# Recognition of a Rap1a immunity protein domain by an antibody Fv

The target is a Rap1a immunity protein domain-containing protein from Alphaproteobacteria. All structures and outcomes described here are model predictions; none comes from an experiment.

Target: MEGRDRYTYVAGIVEGLAHARFVKDAKDTQGRACIYTWFYNDKATIQKIYEAFERYPGTLPGAIVGALAATKCGV

Starting Fv: VH: EVQLQESGTELVKPGASVKISCKASGYTFTEYFMHWVKQRPEQGLEWIGYIDPENGNTKYNEKFKVKATLTADQSSSTAYMQLNSLTSEDSAVYFCKRQHDILDDGDYWGQGTTLTVSS VL: DIELTQSPSSLSASLGGKVTITCKASQDIGILLGWYQHKPGKGPRLLIHYTNHLLPGIPSRFRGSGSGRDYSFSISNLEGGDIATYYCLQFSPTLTFGGGTKLEIK

In silico complex, binder last:
């Protein structure tokens, strides 16, 4: 998967997680906002995700991204 | 190397307060929550709460919400837990623990602070 | 609040044998479960994080598995150094510990 396509793939996962969090939180926006800030406003996040994909090739990408988001933003 | 250094063992009287410190080094202090955990032989491990050192936000286990107050000082990279109105039930080992990350090669705990509450 | 029900509370086994400990969560927690070893006089040691991933330096005779609400942990080829209390843990960002399992080796 090439660089721009890889980024877009990850961004899609993040947006799905953020929406699911918004629904889980009964439309409270704090968790969703945390996930967006974690991904879009911290330049290190995408590289951390790529490193985690390489370290855990047998783990589904959504589980990896979800675990990294949960470290900062909870569930 | 990540290190968490707690304050020393405390012997205190019932009704007093104590403030336990946890000094962090080897990582960026504000990037990870700091957790506190109570250990008693008969009760196992109990989560007390966490603090986000970046902004001071806390979350507590409801059991400890009145007992414990968590603070952090960014300038010294030190987290604190104050325990109030001490009773014999508060006698335990208290650990600080850095938030675990999927990319960590280890799990980082303080050495533990033994608190003894006796008359 | 998430609860973890760990079974059994104690085990006795022989050197070279195998034991299995289970942990059941009160709700779906996905991969957010780990396993700790705690020996008297030492701090807790994380063996397995994110359900089935060994921390560096942990021997492969330790295993974790599970998903959703049901998780298991096994130790094969038991050694005397495995005498400890073992805990499951749900983490990120709050922590919940199971009740623990005391392992004795004859």
């Amino acid at each position: 998967m090439e660089g721009r396509d890889r980024y877009t793939y990850v961004a899609g996962i993040v947006e799905g997680l953020a929406h699911a969090r918004f629904v889980k939180d009964a439309k409270d926006t704090q968790g969703r906002a945390c996930i967006y800030t974690w991904f879009y406003n911290d330049k290190a996040t995408i590289q951390k995700i790529y490193e985690a994909f390489e370290r855990y090739p047998g783990t589904l990408p959504g589980a990896i991204v979800g675990a990294l988001a949960a470290t900062k933003c909870g569930v | 190397e990540v290190q968490l250094q707690e304050s020393g063992t405390e012997l205190v009287k019932p009704g007093a307060s104590v403030k336990i410190s946890c000094k962090a080094s080897g990582y960026t202090f504000t990037e990870y929550f700091m957790h506190w955990v109570k250990q008693r032989p008969e009760q196992g491990l109990e989560w007390i709460g966490y603090i986000d050192p970046e902004n001071g936000n806390t979350k507590y286990n409801e059991k400890f919400k009145v007992k414990a107050t968590l603070t952090a000082d960014q300038s010294s990279s030190t987290a604190y837990m104050q325990l109030n109105s001490l009773t014999s039930e508060d006698s335990a080992v208290y650990f600080c623990k850095r938030q675990h990350d999927i990319l960590d090669d280890g799990d980082y705990w303080g050495q533990g602070t033994t608190l003894t509450v006796s008359s | 609040d998430i609860e973890l029900t760990q079974s059994p509370s104690s085990l006795s086994a022989s050197l070279g044998g195998k034991v299995t400990i289970t942990c059941k969560a009160s709700q779906d927690i996905g991969i957010l479960l780990g396993w700790y070893q705690h020996k008297p006089g030492k701090g807790p040691r994380l063996l397995i994080h994110y359900t089935n991933h060994l921390l560096p330096g942990i021997p492969s005779r330790f295993r974790g598995s599970g998903s959703g609400r049901d998780y298991s942990f096994s130790i094969s080829n038991l050694e005397g150094g495995d005498i400890a209390t073992y805990y499951c843990l749900q983490f990120s960002p709050t922590l919940t510990f199971g009740g623990g399992t005391k392992l004795e080796i004859k």

Numbering runs sequentially along each chain. Antibody residues are marked heavy or light, and unmarked residues belong to the target.

In the starting design, CDR-H3 lies against a helix and the loop that follows it. Heavy I102 and heavy L103 supply hydrophobic contacts and backbone hydrogen bonds to Y56 and R55, respectively. Heavy D101, heavy D105 and heavy E54 form salt bridges with K48, R55 and K72. The light chain covers Y56, T59, A63 and A67 and reaches G74 near the C-terminus.

Each mutant is built on, and compared with, the best design so far, called the template.

## Heavy N57D / light P93G

Heavy N57D / light P93G ranks better and becomes the template. Heavy position 57, in CDR-H2, has no persistent contact with either side chain. In CDR-L3, the proline rests against G74, whereas the glycine forms a main-chain hydrogen bond with A70. Glycine offers flexibility and an amide hydrogen that proline lacks, a plausible benefit, although neither substitution is tested alone.

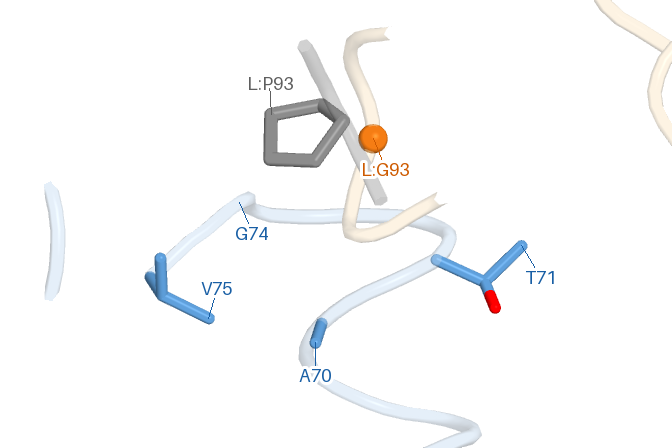
Light P93G with A70, T71, G74 and V75; close-ups show the old side chain in gray, the new in orange and target residues in blue. The close-ups each come from a single predicted structure, whose polar contacts are dashed; some don't hold up in repeat predictions, and the text doesn't count them.

## Heavy D104N / light I31F

Heavy D104N / light I31F leaves the ranking about level, and the template stays. Heavy position 104, in CDR-H3, grazes R55 either way. In CDR-L1, the phenylalanine extends the isoleucine's contact with A63 and A67 to Y56, T59 and I64. The pose shifts, bringing heavy F33 against K72, C73 and G74 but breaking the heavy D101 salt bridge and the hydrogen bond from heavy Q99 to T71. Gains and losses may cancel.

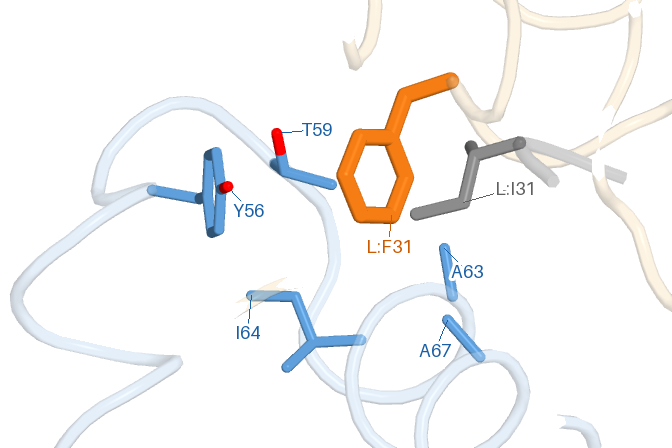
Light I31F with Y56, T59, A63, I64 and A67.

## Heavy D104S / light L32Y

Heavy D104S / light L32Y is computed to be strongly unfavorable, and no reliable pose emerges. In the template, heavy D104 only skims R55, while light L32 in CDR-L1 sits against A67. A tyrosine may be too bulky so close to that helix, but the serine could also contribute.

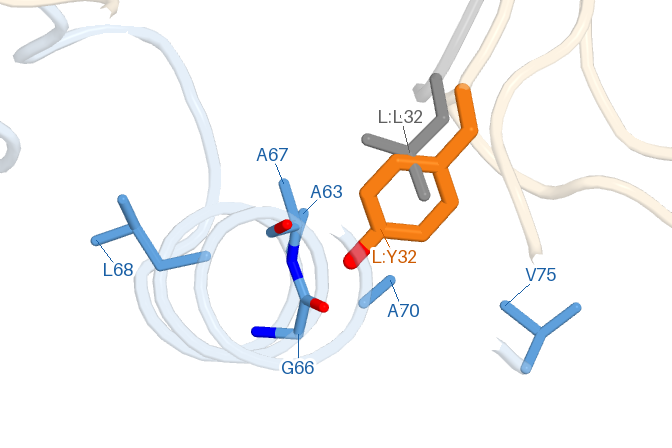
Light L32Y, laid onto the template's pose, with A63, G66, A67, L68, A70 and V75.

## Heavy F33L / heavy L103V

The pair heavy F33L / heavy L103V ranks far worse, leaving the complex uncertain. Heavy F33 in CDR-H1 only brushes T71 and K72, but heavy L103 spans K48, E51, A52 and R55. The shorter, β-branched valine probably cannot fill that site, which makes it the likelier cause.

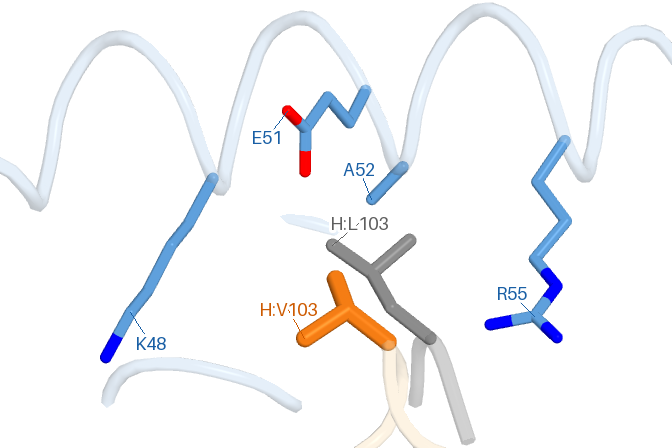
Heavy L103V with K48, E51, A52 and R55.

## Light I31K / light Y50L

Light I31K / light Y50L ranks worse and cannot be placed with confidence. Both original residues contact A67, and light I31 also covers A63. Shortening the hydrophobic cover of this patch, especially by removing the CDR-L2 ring, may be costly; the two effects are not separated.

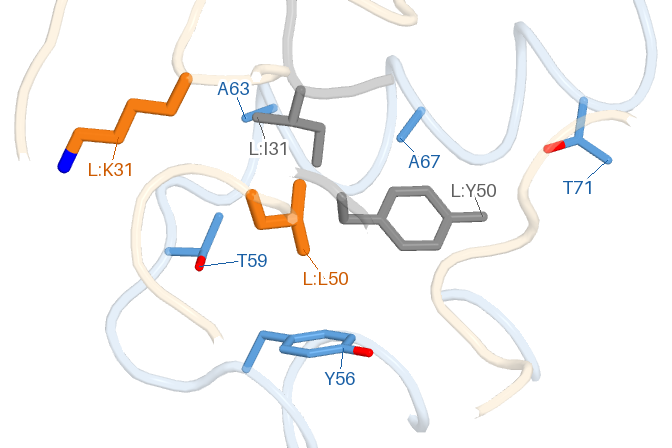
Light I31K and light Y50L with Y56, T59, A63, A67 and T71.

## Heavy F33N / heavy Q99N

Heavy F33N / heavy Q99N is computed to be roughly neutral and is not adopted. Heavy N33 loses the ring's light touch on T71 and K72. Heavy N99, in CDR-H3, only grazes T71, without the glutamine's hydrogen bond to its backbone. New contacts may compensate: heavy I102 with A52, light Y50 with Y56, and a hydrogen bond from light Q27 to K24.

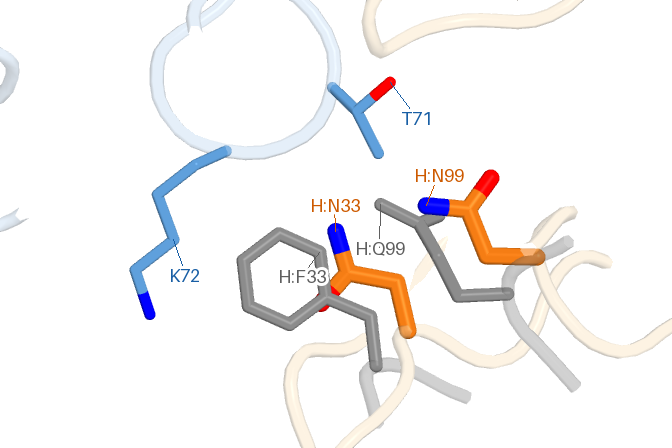
Heavy F33N and heavy Q99N with T71 and K72.

## Light G30S

The single substitution light G30S ranks far worse, with no dependable pose. The CDR-L1 glycine has no lasting target contact, so contacts do not explain the result. An effect on loop conformation in this template is possible.

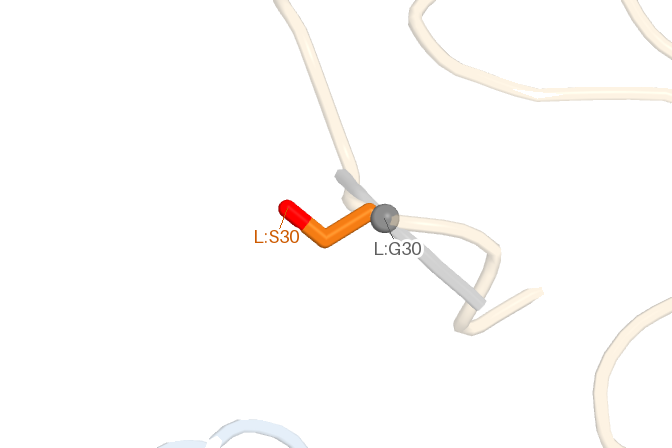
Light G30S, laid onto the template's pose, with no target residue close enough to draw.

## Light S92I

Light S92I is computed to be highly unfavorable, and the binding mode becomes uncertain. The CDR-L3 serine lies against the terminal V75. Isoleucine might seem a natural partner for valine, but its branched bulk may fit poorly at this edge.

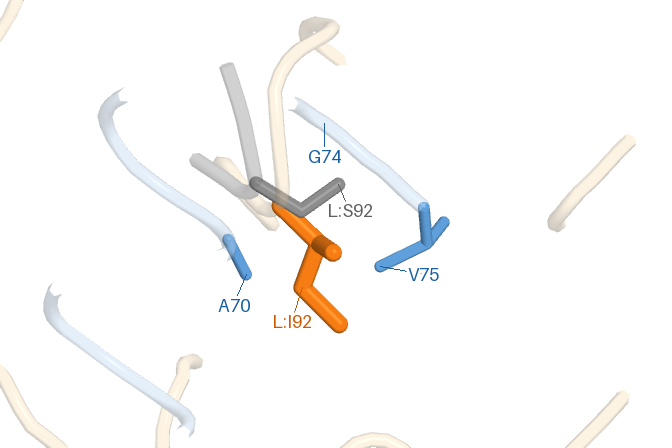
Light S92I with A70, G74 and V75.

## Light I31V

Light I31V ranks much worse, and the model cannot settle on a pose. Valine is just a methylene group smaller than the isoleucine covering A63 and A67. Since alanines protrude so little, this template may depend on the extra reach.

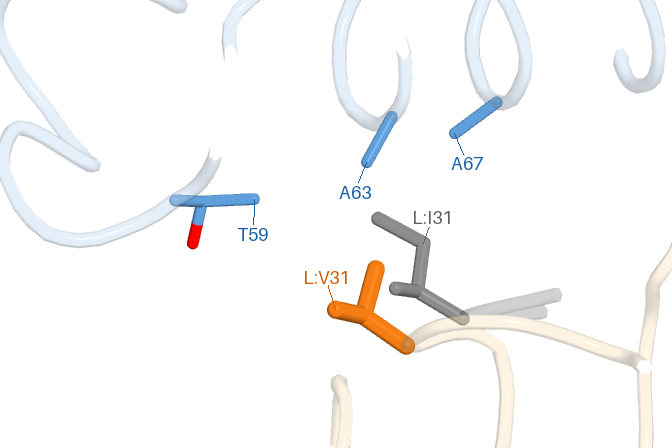
Light I31V with T59, A63 and A67.

## Heavy F33D / heavy L103E

For heavy F33D / heavy L103E, the computed effect is strongly unfavorable, with no trustworthy pose. The aspartate replaces a ring that merely brushes T71 and K72. The glutamate could in principle pair with K48 or R55, but it puts charge where leucine covers A52, beside the acidic E51. Desolvation and repulsion are plausible costs, though the aspartate may share responsibility.

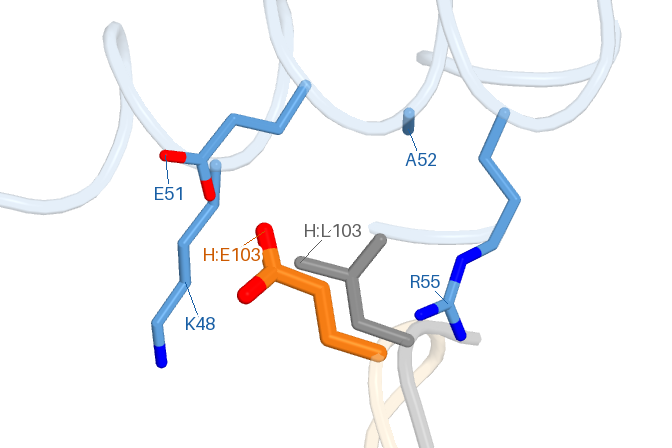
Heavy L103E with K48, E51, A52 and R55.

## Light I31R / light Y50F

Light I31R / light Y50F ranks far better and is carried forward. The arginine leaves A63 and A67 and lightly touches T59. The phenylalanine lies against Y56 and T59, where the tyrosine contacted A67. Losing the hydroxyl may let the ring settle against this loop, although the credit belongs to the pair. The gain comes despite loss of the heavy D101 salt bridge and the heavy Q99 hydrogen bond.

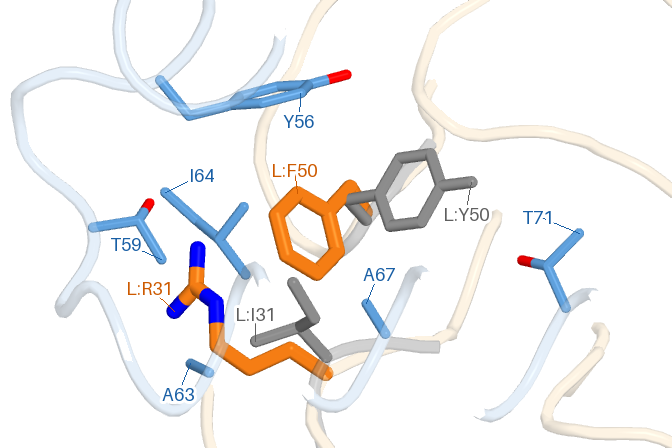
Light I31R and light Y50F with Y56, T59, A63, I64, A67 and T71.

## Light G30S on the current template

This time light G30S is computed to be favorable, and it joins the template. Unlike the glycine, the serine makes slight contact with T59 and A63, while light H49 loses its hydrogen bond to Y56. In the resulting model, light R31 hydrogen-bonds to the backbone of G58. The reversal suggests that light position 30 is coupled to the substitutions at light 31 and 50.

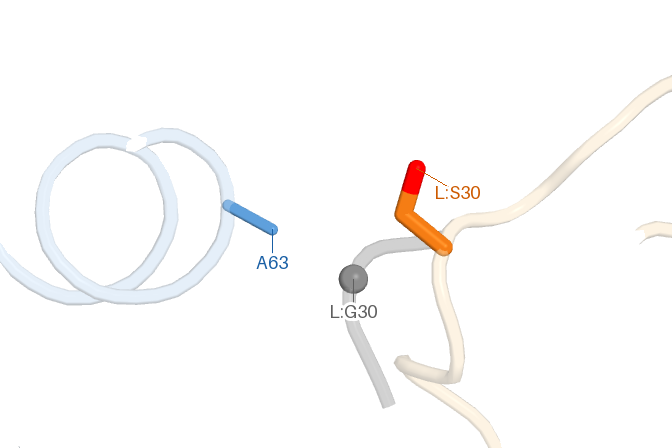
Light G30S with A63, the previous binder being laid onto the new pose.

## Heavy I102R / heavy D104I

Heavy I102R / heavy D104I ranks far worse and yields no credible pose. Heavy I102 contacts L68 and hydrogen-bonds through its backbone to Y56, whereas heavy D104 is marginal to R55. A charged arginine probably suits the hydrophobic site poorly, though the new isoleucine may also disturb CDR-H3.

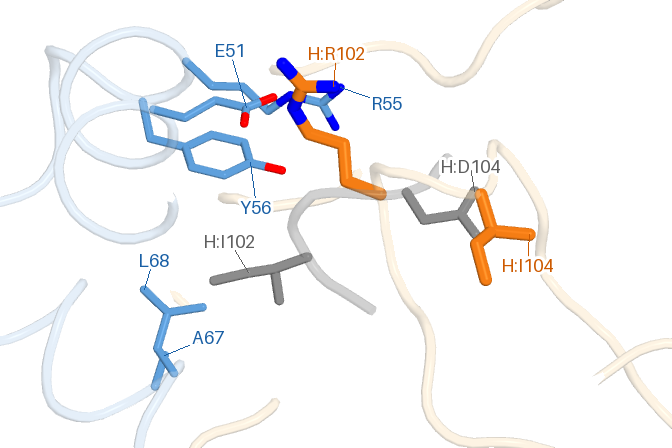
Heavy I102R and heavy D104I, laid onto the template's pose, with E51, R55, Y56, A67 and L68.

## Heavy D104Q / light R31N

With heavy D104Q / light R31N the ranking is essentially unchanged, so the template is retained. The glutamine skims R55 as the aspartate does. The asparagine preserves the hydrogen bond to the G58 backbone and leans on T59 instead of G58. In this pose, hydrogen bonding at light 31 may matter more than positive charge.

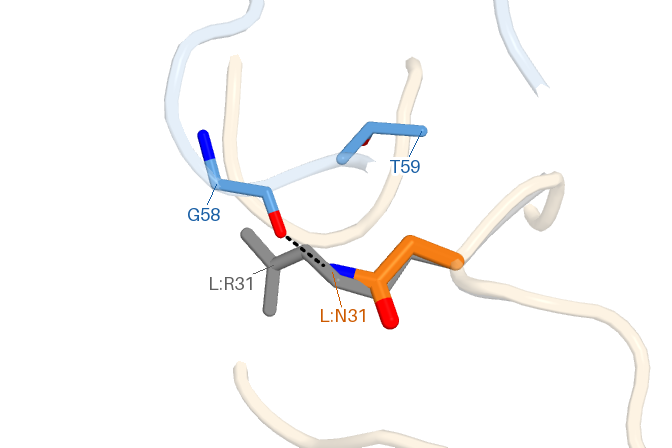
Light R31N with G58 and T59.

## Heavy D52R / heavy H100S

Heavy D52R / heavy H100S ranks better and becomes the template. In CDR-H2, the arginine just reaches C34 and K72, where the aspartate has no stable contact. Heavy position 100, in CDR-H3, grazes T71 before and after. Such slight contacts do not account for the gain.

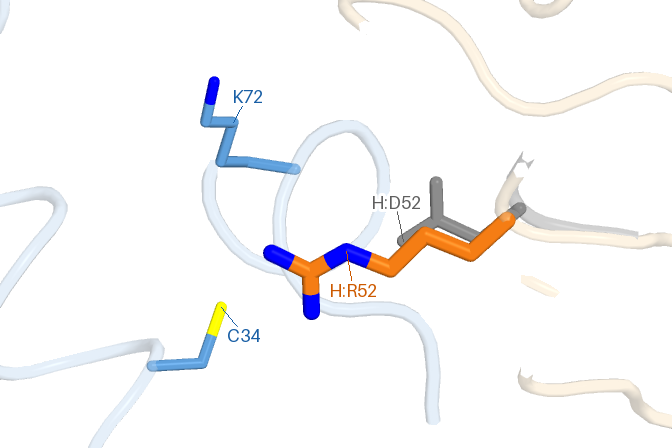
Heavy D52R with C34 and K72.

## Light S30T / light R31L

Light S30T / light R31L is computed to be very unfavorable. The threonine brushes only A63, and the leucine touches T59 and A63 lightly but cannot reproduce the arginine's hydrogen bond to G58. Heavy Y50 also loses its hydrogen bond to the V75 backbone, and light H53 leaves R55. Added contacts with I64, L68 and T71 apparently fail to offset these losses.

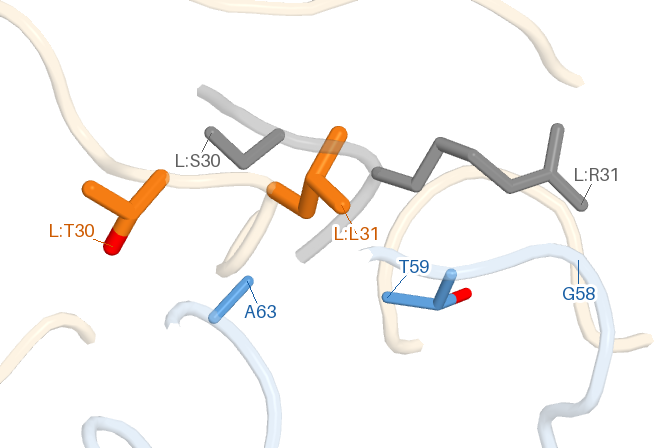
Light S30T and light R31L with G58, T59 and A63.

## Heavy Q99A / light F50Y

Heavy Q99A / light F50Y ranks much worse. The alanine gives up contact with T71, which heavy D101 now touches. The tyrosine still meets Y56 and T59, but the hydrogen bonds from light R31 to G58 and from heavy Y50 to V75 disappear. The restored hydroxyl may unsettle the fit, although the truncation could matter as much.

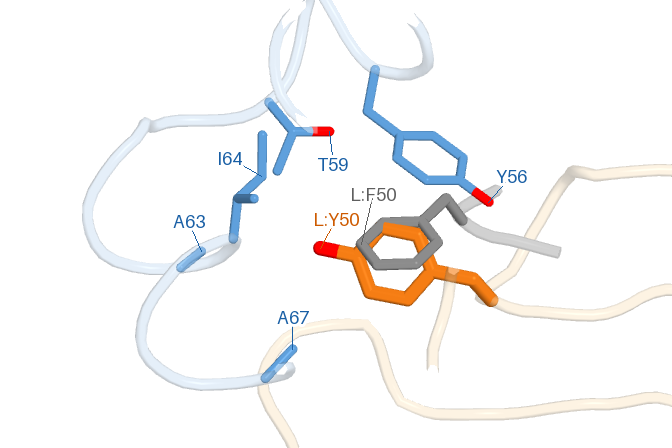
Light F50Y with Y56, T59, A63, I64 and A67.

## Heavy Q99L / light S92I

Heavy Q99L / light S92I is computed to be unfavorable. The leucine loses the glutamine's contact with T71, and the isoleucine only grazes A70 and V75, adding little to the serine's slight touch on V75. Light H49 regains its hydrogen bond to Y56. Light S92I again accompanies a decline, though here the leucine may contribute.

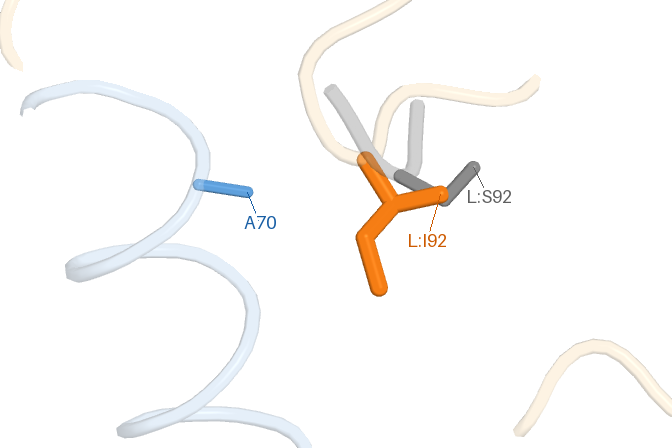
Light S92I with A70.

## The resulting design

The best design carries heavy D52R/N57D/H100S and light G30S/I31R/Y50F/P93G. It ranks far better than the start, and its interface is predicted with confidence.

Final Fv: VH: EVQLQESGTELVKPGASVKISCKASGYTFTEYFMHWVKQRPEQGLEWIGYIRPENGDTKYNEKFKVKATLTADQSSSTAYMQLNSLTSEDSAVYFCKRQSDILDDGDYWGQGTTLTVSS VL: DIELTQSPSSLSASLGGKVTITCKASQDISRLLGWYQHKPGKGPRLLIHFTNHLLPGIPSRFRGSGSGRDYSFSISNLEGGDIATYYCLQFSGTLTFGGGTKLEIK

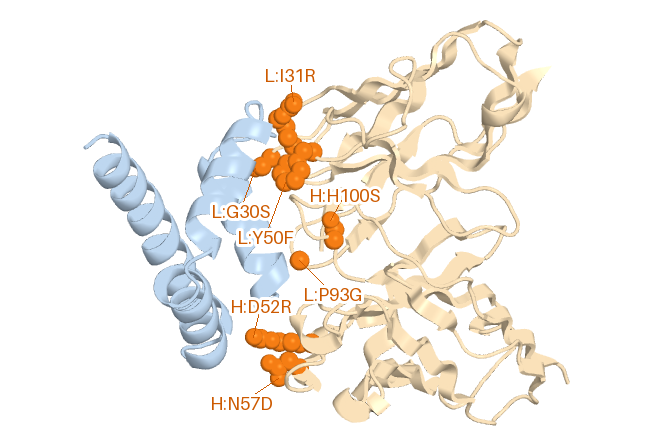
The whole final complex, with the target in pale blue, the binder in pale orange and side chains that differ from the start as orange spheres.

## What the target asks of a binder

The predictions favor a hydrophobic CDR-H3 tip. Heavy I102 lies against Y56, A67, L68 and T71, and heavy L103 against K48, E51, A52 and R55, both secured by backbone hydrogen bonds. Heavy D105 supplies a salt bridge to R55.

On the light chain, the models favor phenylalanine at 50 against Y56 and T59, arginine or asparagine at 31 to bond with the G58 backbone, and leucine at 32 over A67. Light H53 rests against R55 and Y56. Serine at light 30 helps only in the template carrying light R31 and light F50.

At the target's C-terminal end, heavy Q99 meets T71, heavy F33 covers K72 to G74, and heavy Y50 hydrogen-bonds to V75. Small residues at light 92 and 93 appear to suit this edge, and heavy 104 seems to tolerate an amide.

The predictions argue against isoleucine at light 92 and valine at light 31. On the weaker evidence of paired substitutions, they also disfavor charge at heavy 102 or 103, shortening heavy 103, enlarging light 32, aliphatic residues at heavy 99, and leucine in place of light R31.